# Substitutions in a minibinder against NADH-quinone oxidoreductase

The target was NADH-quinone oxidoreductase from the FCB group, or possibly one domain of it.

Target sequence: MSDKSTEFFEKFQDKIAKIIKKPKRIYFNIKNEDLREISDYLFNTMGCRLSICTATEVYDGLEVLYHFSDDTTGIYYNPRVKTGLENPEINSITPLIEGANWIEREMYDLFGIKFKGHPDLKKLLTINNPHFSEDDHPMRFNRNRTKEK

Starting binder sequence: MSLEELAERILEAGNDIDAAYDIFEEFRFAVLAIRSFFEDPDDPDNPYSMEYAVRDERGRYYMVYWDGNVRIERLN

In silico complex, binder last:
């Protein structure tokens, strides 16, 4: 674990739970209310790159896993935020990390997760390019293709 | 790299999600969603089936299913 990694986990120790360390990945759980602060530190202070977000449906909720890559060490930092199934909502990190814009839109299309504070709603009146998803079909995670059928 | 190779690698990973992330990254797929199925909901470390929704570099969407076998289905 690098000195940056040690500093990160010490700084946020009161906000991070269930740390699982793997050879190339460190998974940990955070609250929605801490997402922006932690993402800002990973992106701007530690210089991580946001690669993608992965949504996981679990027994009692939806989890969104953020993939922050520190390309200097080869370590992924994977904060996980959980929300309920019925009205899933997560704080947008797009205000801090512009690259999250289309990722959050894709997650919305796939799972219906609302990203609170997404600034493109404020920008869509004038400038934004919504084109990301036009060459892709709106992806439906089709539950009728599962074994339960 | 081919979808057939991807299927073989995901089969080797089984229910190991960390390995699956590495494999999908190697094949340049973004993993957008995962769905896990459990015999015992109190044992979340041992799913018997996994479904991955993934996107390649060209914007093609696939479902990758694992349940001891692997199937890949294009969505668009």
């Amino acid at each position: 674990m690098s000195d940056k990694s040690t500093e990160f986990f010490e700084k946020f120790q009161d906000k991070i739970a269930k740390i699982i360390k793997k050879p190339k990945r460190i998974y940990f759980n955070i609250k929605n209310e801490d997402l922006r602060e932690i993402s800002d530190y990973l992106f701007n202070t530690m210089g991580c790159r946001l690669s993608i977000c992965t949504a996981t449906e679990v027994y009692d909720g939806l989890e969104v896993l953020y993939h922050f890559s520190d390309d200097t060490t080869g370590i992924y930092y994977n904060p996980r935020v959980k929300t309920g199934l019925e009205n899933p909502e997560i704080n947008s990190i797009t205000p801090l990390i512009e690259g999250a814009n289309w990722i959050e839109r894709e997650m919305y299309d796939l799972f219906g997760i609302k990203f609170k504070g997404h600034p493109d709603l404020k920008k869509l009146l004038t400038i934004n390019n919504p084109h990301f998803s036009e060459d892709d079909h709106p992806m439906r995670f089709n539950r009728n293709r599962t074994k339960e059928k | 790299m081919s979808l057939e190779e991807l299927a073989e690698r995901i089969l080797e990973a089984g229910n190991d999600i960390d390995a699956a992330y590495d494999i999908f990254e190697e094949f340049r797929f973004a993993v957008l969603a995962i769905r896990s199925f459990f015999e015992d909901p109190d044992d979340p470390d041992n799913p018997y089936s996994m479904e991955y929704a993934v996107r390649d570099e060209r914007g093609r969407y696939y479902m990758v299913y694992w349940d001891g076998n692997v199937r890949i289905e294009r969505l668009n």

Every structure and binding effect described here was predicted by computation, not measured.

## The first strand and the adjoining loop

The first variant, L32Q with A33M, was predicted to weaken binding. In the starting binder, L32 lay against target I52, E106 and L110 and paired its backbone with target A55, while binder A33 faced target F111 and F141. The variant could not be placed reliably. A polar amide and a longer side chain may both have suited this largely nonpolar patch poorly. The starting design remained the parent.

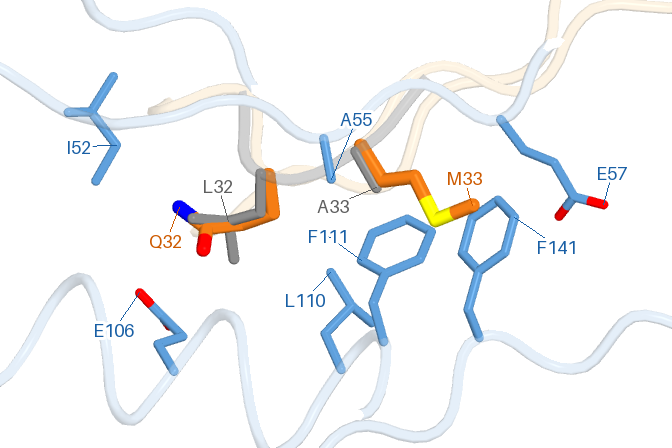
L32Q and A33M overlaid on the parent's pose near target I52, L110, F111 and F141, with old side chains gray, new ones orange and target residues blue. Only one of the repeated predictions is pictured each time, with dashes for its possible hydrogen bonds; the discussion ignores those that don't recur across predictions.

The combination of D18P, R35L and N76R was strongly disfavored by the calculation and was dropped. Binder D18 had formed a salt bridge with target K22 and a hydrogen bond with target Y27. Binder R35 had rested on target F141 and R143, whereas N76 had no lasting contact. No dependable complex emerged, but proline may have distorted the second helix as well as removing the aspartate.

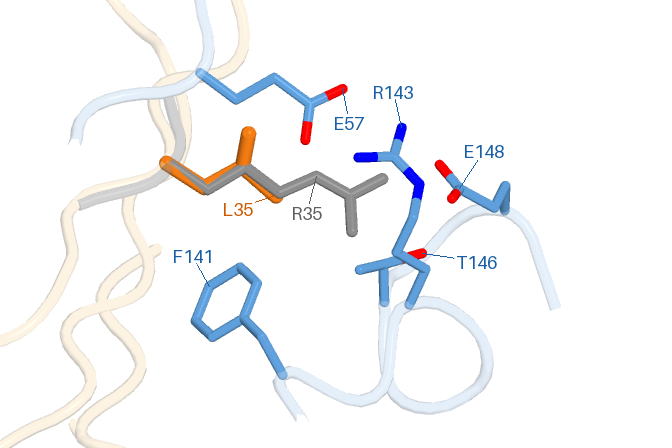
R35L overlaid on the parent's pose beside target E57, F141 and R143.

S36P with P44R outperformed the parent in silico. Neither original residue had engaged the target steadily. P36, in the first strand, now sat against target T56, and R44 reached from the loop to form a salt bridge with target E63. Binder I34 also shifted its packing from target T54 to T56. Either substitution could explain the gain, and both were carried forward.

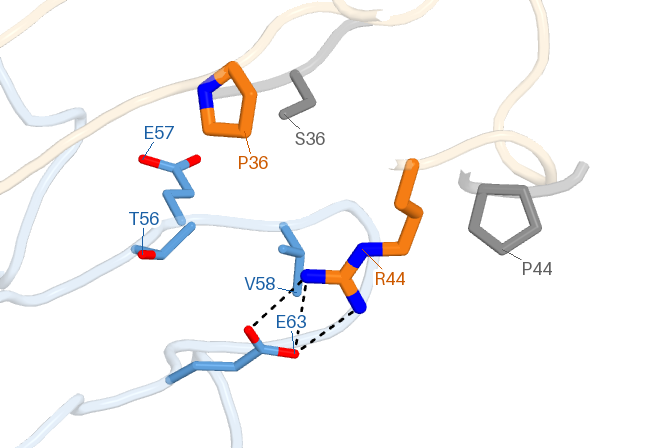
S36P and P44R with target T56, E57, V58 and E63.

## The second helix, the sheet and the C-terminus

D18H, E25D and I34V together left predicted binding essentially unchanged. H18 lost the salt bridge to target K22 but kept the hydrogen bond to target Y27, and the shorter D25 still bonded to target Y76. V34 preserved backbone pairing with target A55 and E57. These hydrogen bonds may have mattered more than the salt bridge. The parent was retained.

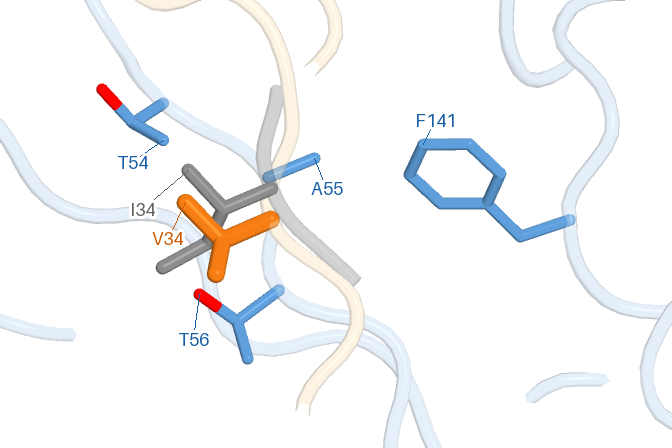
I34V among target T54, A55, T56 and F141.

The pair L75M and N76G was computed to be about neutral and was not adopted. The binder's last two residues had lacked steady partners, and their replacements only grazed target M139 and F132, respectively, probably burying little surface.

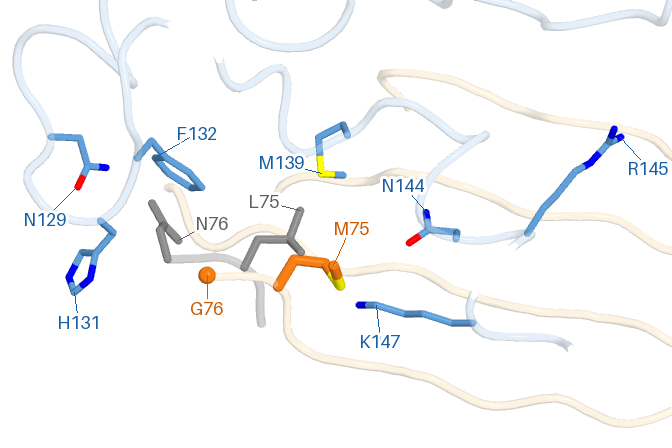
L75M and N76G near target N129, H131, F132 and M139.

A variant carrying D22A, I34S and M63R was predicted to impair binding severely, so the parent stood. A22 gave up the salt bridge to target R25, and R63 lost the methionine's contact with target F141. S34 kept the backbone pairing but exchanged packing on target T56 for a hydrogen bond. Binder D18 and Y21 also lost contacts, suggesting a loosened helix.

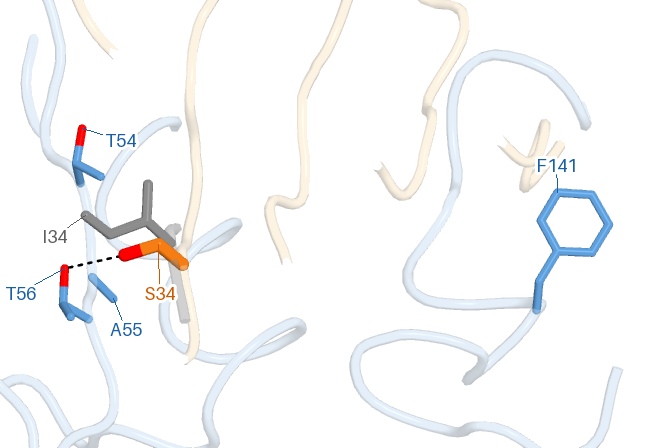
I34S beside target T54, A55, T56 and F141.

A33G, R35T and D42K were together predicted to strengthen binding greatly. A33 had pressed against target A55, F111 and F141, whereas glycine only brushed the surface. T35 traded a salt bridge with target E57 for a hydrogen bond to the backbone of target M139, and K42 gained contact with target Y59. Binder I34 added a backbone hydrogen bond to target T56, so removing the neighboring methyl group may have let the strand settle closer. No substitution was tested alone, and all three entered the parent.

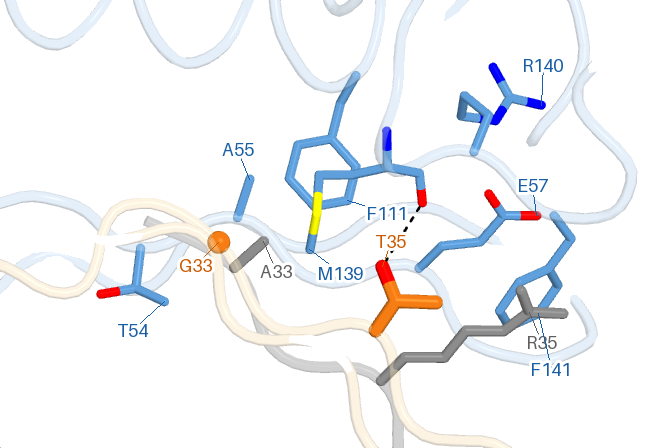
A33G and R35T with target A55, E57, F111, M139 and F141.

With Y21M, G33A and R44I, the binder underperformed by a wide margin in silico, and the set was discarded. M21 touched target R25 and Y27 but not L65 and H67, which the tyrosine ring had covered. I44 lost the salt bridge to target E63, and the restored alanine met target F111. Binder T35 also lost its hydrogen bond to target M139. The penalty could not be assigned to the alanine alone.

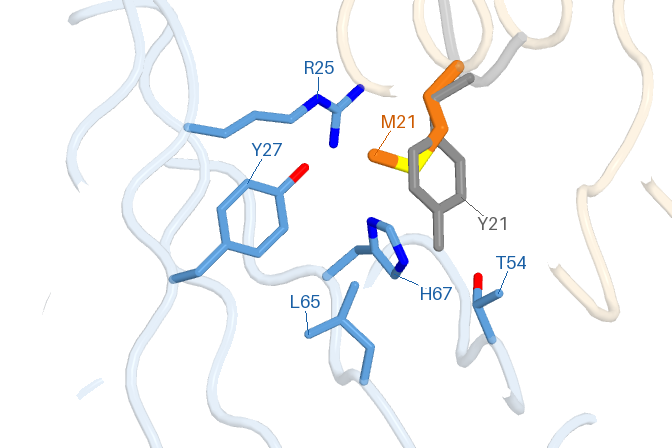
Y21M facing target R25, Y27, L65 and H67.

V31L with R55F was computed to be highly unfavorable and was not kept. L31 retained the backbone hydrogen bond to target T54, but F55 found no partner in place of the arginine's salt bridge with target E106. Binder E25, I34 and Y61 also lost hydrogen bonds. Leaving the target glutamate without its countercharge was a plausible cost, although the larger leucine may have contributed.

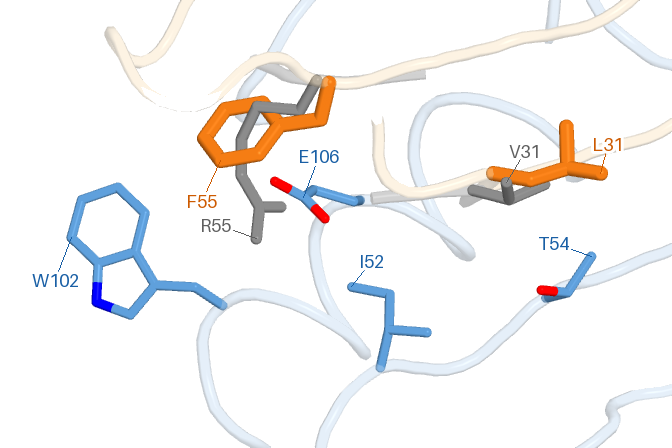
V31L and R55F with target I52, T54, W102 and E106.

The substitutions Y21V, P36F and K42F were heavily disfavored by the calculation, leaving the parent in place. The phenylalanines kept their predecessors' contacts with target T56 and Y59. V21, however, no longer reached target R25, L65 or H67, and binder E25 lost its hydrogen bond to target Y76. As with Y21M, the result was consistent with a need for the aromatic ring.

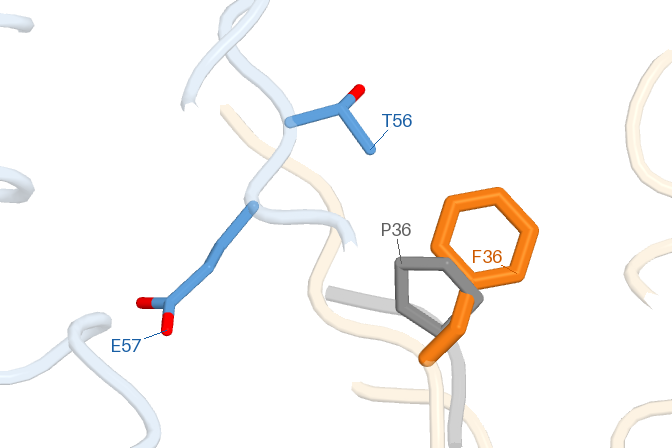
P36F next to target T56 and E57.

Combining D22Q, P36N and Y61E was predicted to weaken binding markedly, and none was retained. In the parent, D22 paired with target R25 and P36 rested on target T56, while Y61 hydrogen-bonded to target W102 and E106 and touched L125. The variant's binding mode was uncertain. A glutamate at binder position 61 might have repelled target E106, compounding the loss of charge at position 22.

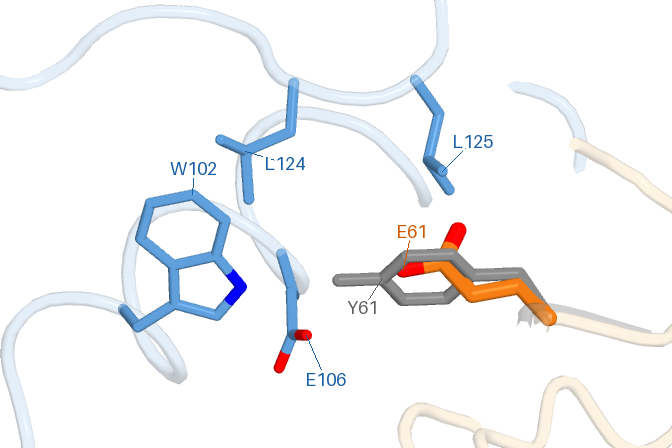
Y61E overlaid on the parent's pose near target W102, E106 and L125.

## The strand-pairing edge

V31N, G33F and F37Q together substantially underperformed in silico and were set aside. F33 contacted a broad target patch, including M107, L110 and F111, but binder L32 lost its backbone pairing with target A55. N31 bonded to target E106 instead of T54, and Q37 only skimmed target F141, where the phenylalanine had packed. The new ring probably displaced the strand, at a cost its added contacts did not repay.

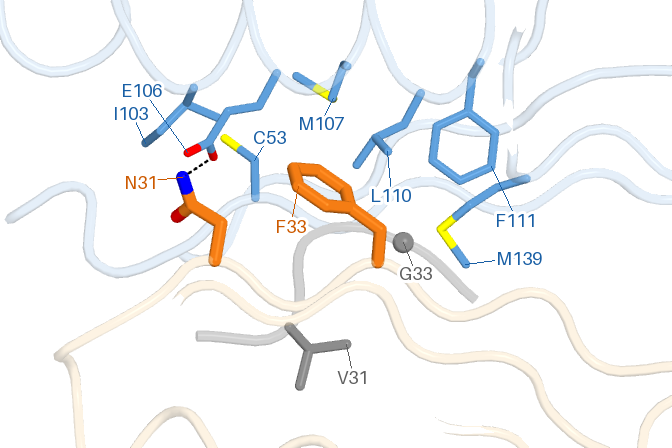
V31N and G33F among target I103, E106, M107, L110 and F111.

For E25Y, L32E and G33Y, the calculation predicted sharply impaired binding, and the parent was kept. Binder E25 had formed salt bridges with target K24 and R25 and a hydrogen bond with Y76. No reliable pose was obtained. By inference from the parent, E32 would have put a negative charge beside target I52, L110 and the acidic E106, while Y33 would have crowded the strand.

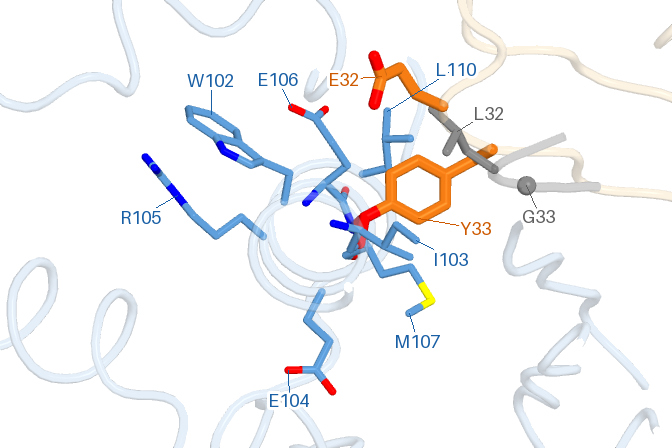
L32E and G33Y with target W102, E106, M107 and L110.

V31Q with K42M was computed to be very unfavorable and went no further. V31 had bonded to target T54 through its backbone, and K42 had leaned on target Y59. The variant had no trustworthy pose, and those contacts did not explain so large an effect. Valine's preference for strand conformations may have played a part.

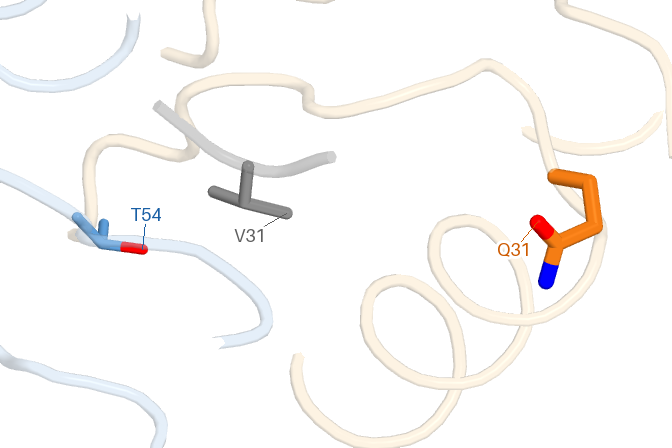
V31Q overlaid on the parent's pose beside target T54.

## The rim and the face of the sheet

D18G, P41N and L75V were jointly disfavored by the calculation and were not carried forward. G18 lost the interactions with target K22 and Y27, while N41 still touched target Y59. V75 kept a backbone hydrogen bond to target N129 and added packing against L125, H131 and F132. That gain apparently did not offset the losses, which may have included a less stable helix.

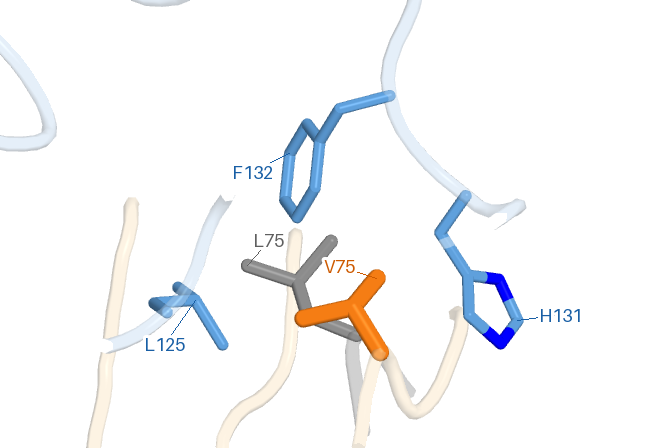
L75V against target L125, H131 and F132.

The variant with T35R, A53L and E73S was predicted to improve binding. R35 lay against target E57, giving up the threonine's contacts with target M139 and F141. L53 met target L110 and M139, as alanine had, and binder position 73 remained without a steady partner. Binder D18 and E25 regained packing against the target. Leucine may have filled its nonpolar site more completely, although its effect was not isolated. All three substitutions were kept.

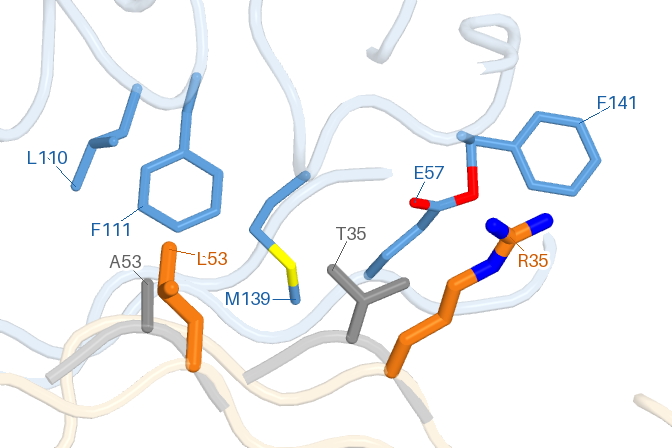
T35R and A53L with target E57, L110, F111, M139 and F141.

## The whole interface

This last variant was the best overall and far outperformed the starting design in silico. It carried A33G, S36P, D42K, P44R, A53L and E73S, with position 35 back at its original arginine.

Final binder sequence: MSLEELAERILEAGNDIDAAYDIFEEFRFAVLGIRPFFEDPKDRDNPYSMEYLVRDERGRYYMVYWDGNVRISRLN

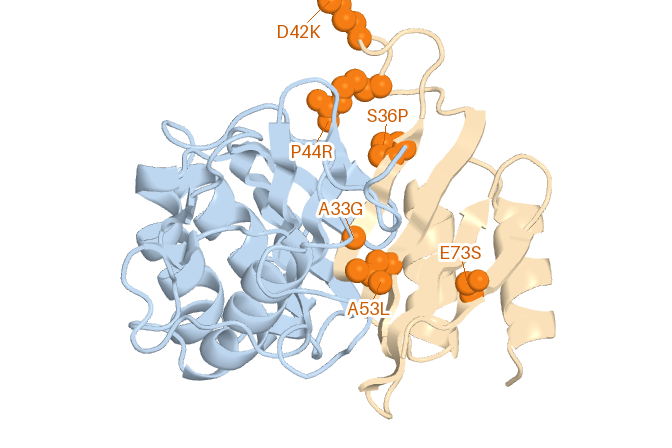
The final complex, with the target pale blue, the binder pale orange and side chains that differ from the start as orange spheres.

The predictions favored a binder whose first strand paired with target A55 and E57 through the backbones of residues 32 and 34. The preferred pattern was valine at 31, leucine at 32, glycine at 33 and isoleucine or valine at 34, with either arginine or threonine at 35 and proline at 36. On the neighboring strands, it included a nonpolar residue at 53 against target L110 and M139, methionine at 63, and R55 and Y61 as partners for target E106.

On the binder's helix, the calculation favored tyrosine at 21 over target L65 and H67, an acid at 22 for target R25, and hydrogen-bonding side chains at 18 and 25 for target Y27 and Y76. In the loop, it favored arginine at 44 opposite target E63.

Disfavored variants put bulk at binder position 33, polar groups at 31, 32 or 34, or proline or glycine at 18, or removed the ring at 21 or the partners of target R25 and E106. Because substitutions always came in groups, each of these positional preferences remained an inference.